The target was a gamma-glutamylcyclotransferase from Caldilineaceae. Its binding site spanned helices and loops, combining tyrosines and small nonpolar residues with an arginine and a cluster of glutamates.

Target sequence: MTDEGAVPLFVYGTLMAGEPAHPMFAAAVERSAPARLPGALLHDLGAYPAAVPGEGDVYGEIHWLAEPAFDAILARLDAYEGEEYRRVIRPIWPDGAAPVDAWVYLADPVAMAVYPIIADGRWPGVRRARSA

Starting design, a 91-residue minibinder: MKKERRKKVEKAKNELRRIFRAAIFFLDAKFGDSPEFDKELKEITEFRRYLFERVNKLLQDDKVDVDERLKEIFKELYEFLDRIFEELEKQ

The binder faced this site with helix 1, helix 2 and the loop between them. Each variant was made from the best design so far, called the template, and compared with it. All structures and binding effects came from computation, not experiment.

## Variant 1: D28T and Q60V

With D28T in helix 1 and Q60V in helix 2, predicted affinity fell. D28 had rested against target M24 and formed a salt bridge with target R76, whereas neutral threonine kept only the M24 contact. Position 60 had no lasting target contact either way, so the lost bridge was the likelier cause, though it was not isolated.

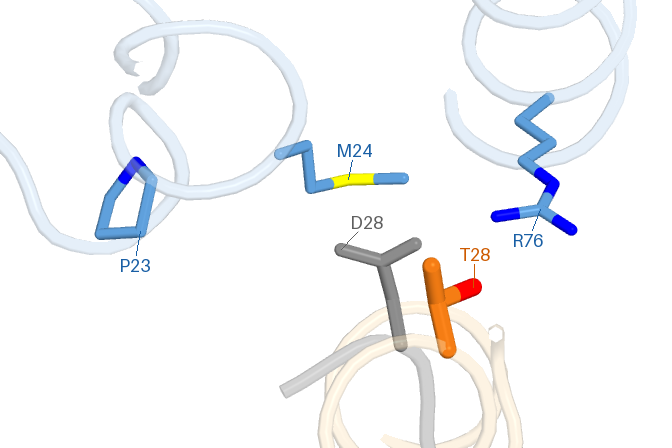
D28T beside target M24 and R76, with the old side chain gray, the new one orange and target residues blue. These views use one predicted model apiece and draw its polar contacts as dashes; the description keeps to bonds found in a majority of the models.

## Variant 2: N14T

The helix 1 replacement N14T was predicted to be strongly deleterious. Asparagine had only grazed target L45, Y48 and Y115, while threonine made a hydrogen bond to Y115. These contacts did not explain the loss.

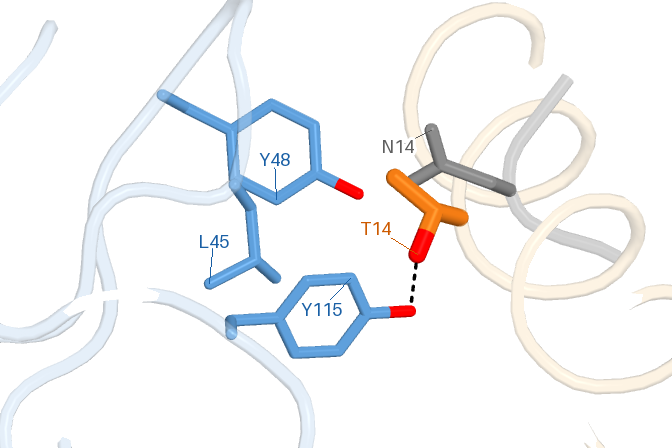
N14T among target L45, Y48 and Y115.

## Variant 3: A29L

A29L, also in helix 1, was inferior by the score. Neither alanine nor the larger leucine consistently touched the target, so the interface offered no explanation.

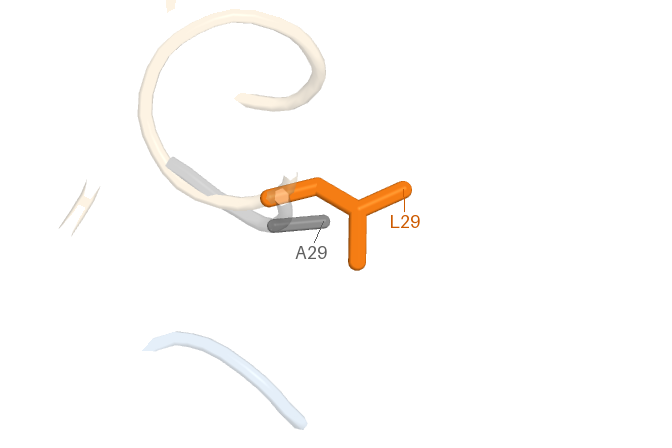
A29L, with no target residue close enough to draw.

## Variant 4: R21L

R21L in helix 1 made predicted affinity fall steeply. Arginine had formed a salt bridge with target E81, hydrogen-bonded to T14 and Y80, and lain against Y48 and Y80. With leucine, the binder could not be placed reliably, perhaps because a purely nonpolar side chain left E81 without a partner.

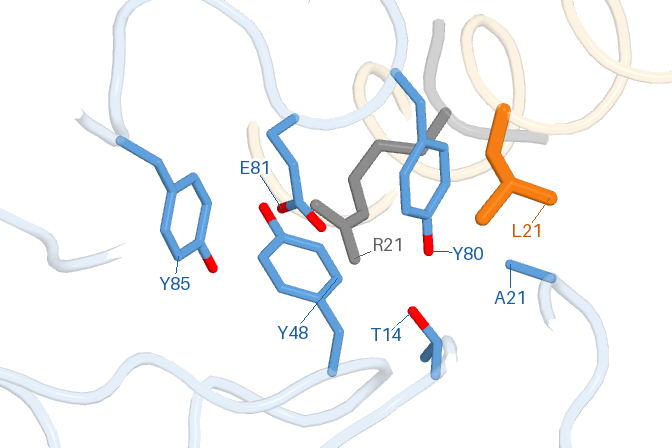
R21L amid target T14, Y48, Y80 and E81.

## Variant 5: R18A

R18A in helix 1 was predicted to be beneficial, and this variant became the template. Arginine had leaned on target A47, whereas alanine only brushed A47 and Y48. Neighboring binder R17 gained a hydrogen bond to target Y48, suggesting that removing bulk let the helix settle against this loop.

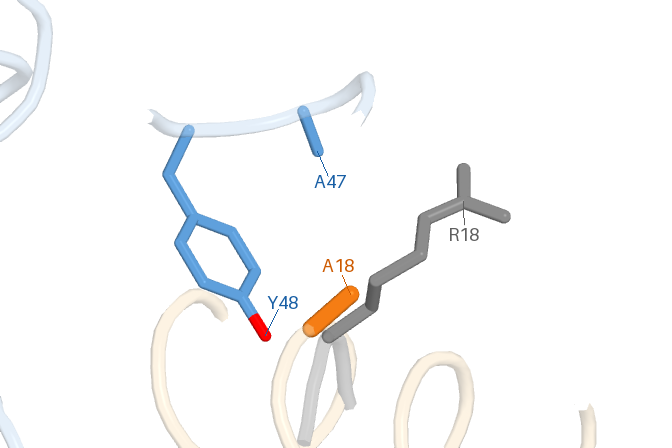
R18A next to target A47 and Y48.

## Variant 6: N14T with A18

On the new template, N14T was inferior by the score. Here N14 had hydrogen-bonded to target Y48 and the L45 backbone while touching Y115. Threonine lay against L45 and Y48 and bonded to Y115, with a backbone hydrogen bond to Y48. The bond to L45 was gone, possibly because threonine lacked asparagine's reach.

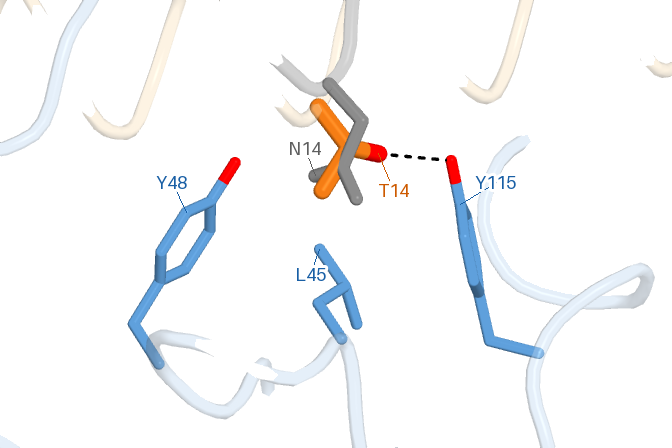
N14T with target L45, Y48 and Y115.

## Variant 7: R49M

After R49M in helix 2, predicted affinity fell. Methionine still touched target E83 but could not reproduce arginine's salt bridge to it, which suggested that charge mattered more than contact alone.

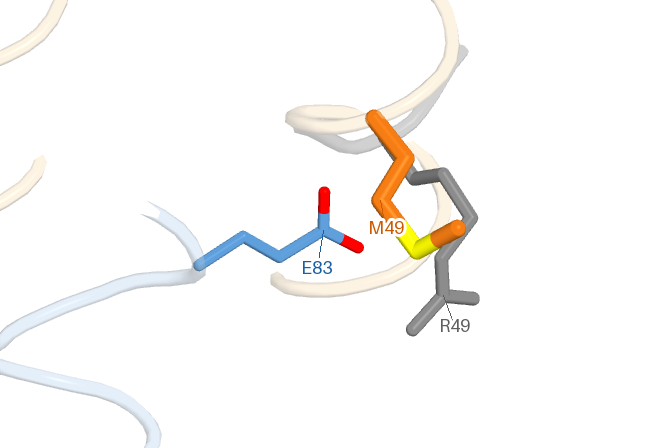
R49M beside target E83.

## Variant 8: G32R

The loop replacement G32R was far inferior by the score. Glycine's backbone had hydrogen-bonded to target R76, and the new arginine instead pressed a positive charge against it. Binder D38 lost its salt bridge to R76, L41 lost contact with that same residue, and F25 left target P20. Charge repulsion probably unsettled the whole patch.

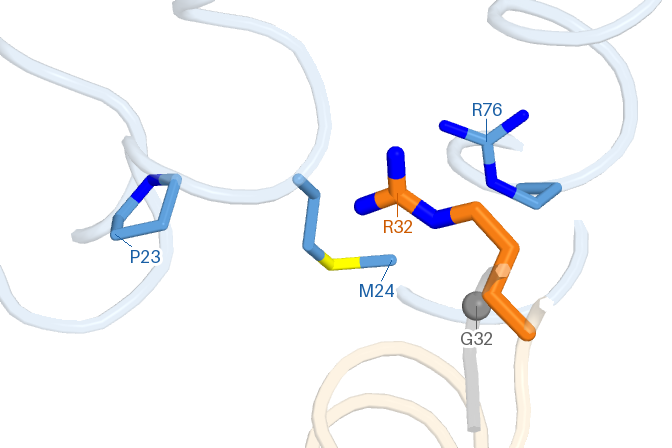
G32R near target P23, M24 and R76.

## Variant 9: R21I and D38E

Together, R21I and the helix 2 replacement D38E were predicted to be highly deleterious. R21 had paired with target E81 and D38 with target R76, but the variant gave no dependable binding arrangement. Since D38E preserved its charge and R21L alone had behaved similarly, position 21 was the main suspect.

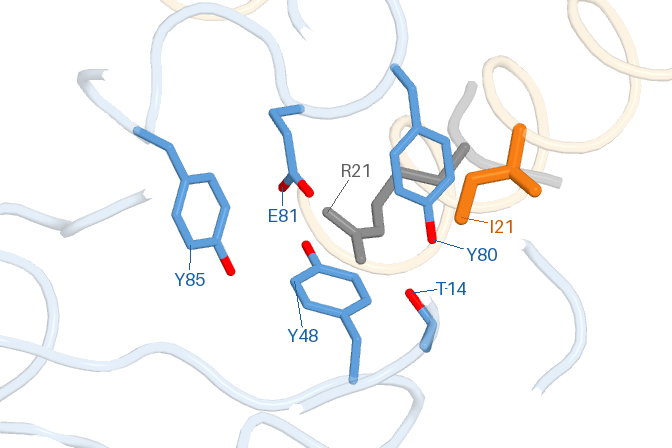
R21I surrounded by target Y48, Y80 and E81.

## Variant 10: F37Y and L41Q

When helix 2 received F37Y and L41Q, predicted affinity fell sharply. F37 and L41 had both nestled against target R76, with L41 also reaching A79. Tyrosine made no persistent contact, and glutamine only skimmed those residues. Binder G32 also lost its hydrogen bond to R76, and binder R17 its bond to Y48. This patch seemed to prefer nonpolar partners, although the replacements were not separated.

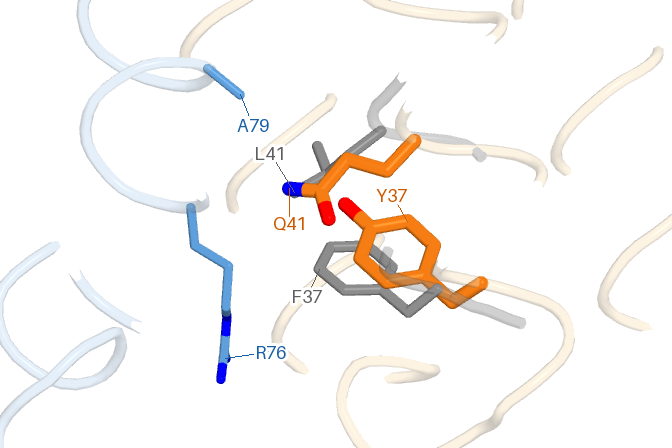
F37Y and L41Q facing target R76 and A79.

## Variant 11: R21K and F25V

The helix 1 pair R21K and F25V was superior by the score, and both were carried forward. Lysine gave up the hydrogen bonds to target T14 and Y80 but kept the E81 salt bridge and the packing against Y48 and Y80. Valine retained target A21 and Y80 while releasing P20 and M24, and binder I24 now reached M24. Smaller side chains of similar chemistry may have fitted better, but neither could be credited alone.

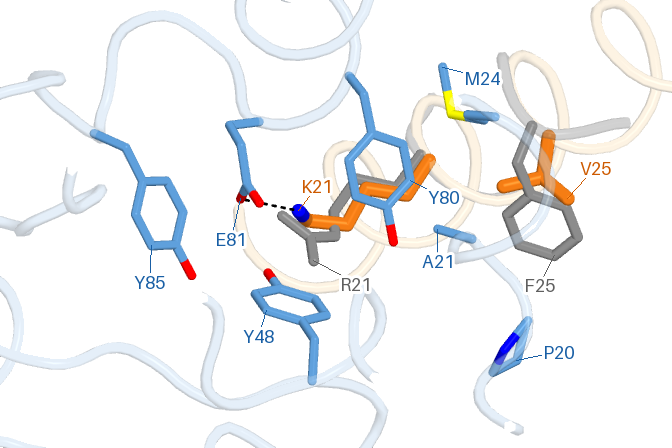
R21K and F25V with target A21, M24, Y48, Y80 and E81.

## Variant 12: K7Q

K7Q, early in helix 1, was predicted to be neutral and was not kept. Neither residue engaged the target steadily. Binder N14 lost a backbone hydrogen bond to target Y48, and binder R48 slipped off target G82, at no apparent cost.

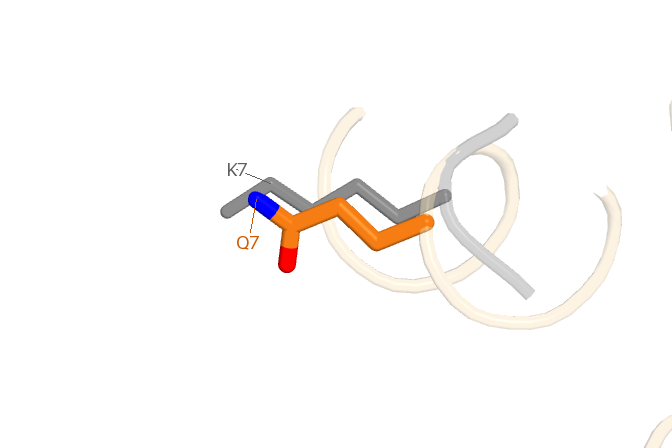
K7Q, with no target residue within drawing range.

## Variant 13: N56R

N56R in helix 2 left predicted affinity essentially unchanged, so the template stayed. Neither side chain held a target contact, and the added charge apparently found no partner there.

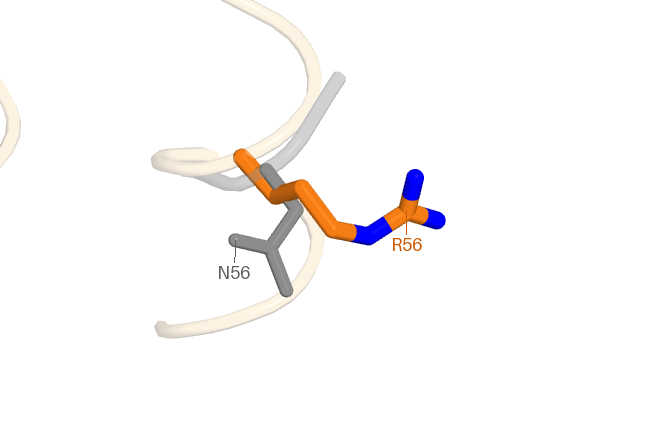
N56R, with no target residue near enough to show.

## Variant 14: R17N and F52N

Combining R17N in helix 1 with F52N in helix 2 was neutral by the score, and neither was retained. Position 17 still touched target E84 but lost its salt bridge there and its contact with Y48, while position 52 let go of E84. Binder R48 traded its G82 contact for hydrogen bonds to the backbones of target A79 and Y80, which may have compensated.

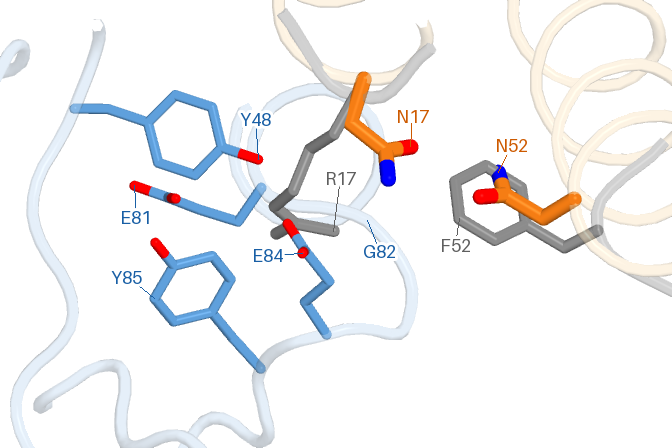
R17N and F52N near target Y48, G82 and E84.

## Variant 15: K21H and I24Q

K21H and I24Q in helix 1 brought a large fall in predicted affinity. Histidine stayed against target Y48 and Y80 and bonded to the Y80 backbone, but lost the E81 salt bridge. Glutamine kept isoleucine's contacts with target M24 and Y80, reached A79, and bonded to the R76 and Y80 backbones. The new hydrogen bonds apparently could not offset the lost charge, the added polarity at position 24, or both.

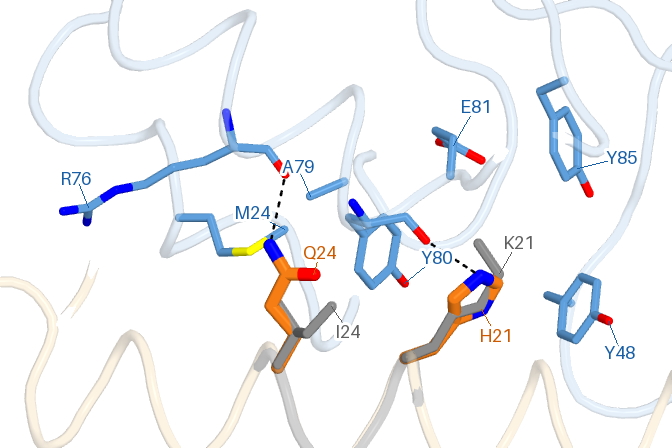
K21H and I24Q among target M24, Y48, R76, Y80 and E81.

## Variant 16: V25I and L41F

The variant carrying V25I and L41F was much inferior by the score. Isoleucine added target P20 to valine's contacts, phenylalanine touched target R76 and A79 as leucine had, and binder R48 left target G82. The contacts gave no clear reason, though a rigid ring may have fitted poorly at position 41.

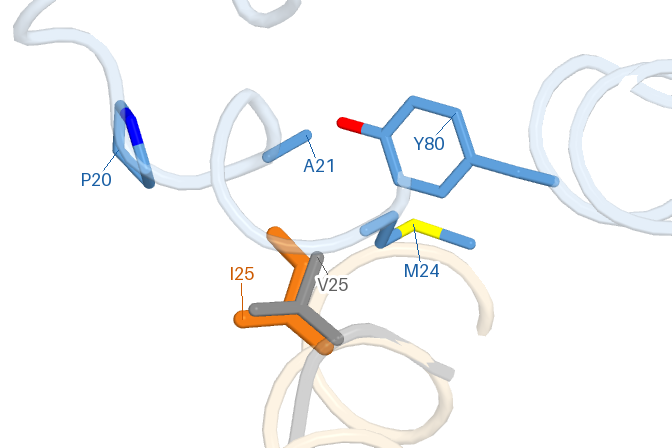
V25I beside target P20, A21, M24 and Y80.

## Variant 17: K21E and R48W

K21E with the helix 2 replacement R48W was predicted to be severely deleterious. K21 had paired with target E81 and R48 had rested on target G82, but no trustworthy complex emerged for the variant. Repulsion between the new glutamate and E81 was a plausible cause, and the bulky tryptophan may have contributed.

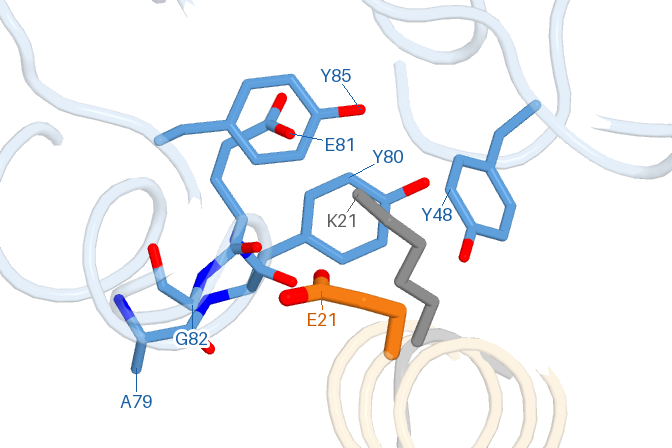
K21E laid onto the template's pose, near target Y48, Y80 and E81.

## What the predictions favored

The best design was variant 11, which carried R18A, R21K and F25V. It was far superior to the start by the score, and its interface was confidently predicted.

Final sequence: MKKERRKKVEKAKNELRAIFKAAIVFLDAKFGDSPEFDKELKEITEFRRYLFERVNKLLQDDKVDVDERLKEIFKELYEFLDRIFEELEKQ

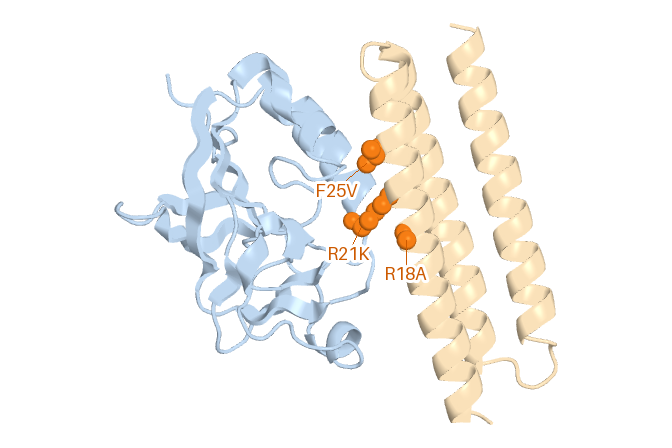
The final complex, with the target pale blue, the binder pale orange and side chains that differ from the start as orange spheres.

The predictions favored a long, positively charged side chain at binder position 21, lying against target Y48 and Y80 and pairing with E81. Around it, the best helix 1 offered asparagine at 14 for hydrogen bonding, a small alanine at 18, and nonpolar I24 and V25 against target Y80.

Target R76 was best served by acidic binder residues at 28 and 38, nonpolar F37 and L41, and the backbone of G32, although much of that evidence came from paired replacements. Binder R49 supplied a positive partner for target E83. Positions 7 and 56 tolerated the replacements tried, as did 17 and 52 together.

The predictions argued against removing or reversing the charge at 21, putting threonine at 14 or leucine at 29, and placing a positive side chain beside target R76. Extra hydrogen bonds or added bulk did not by themselves raise predicted affinity.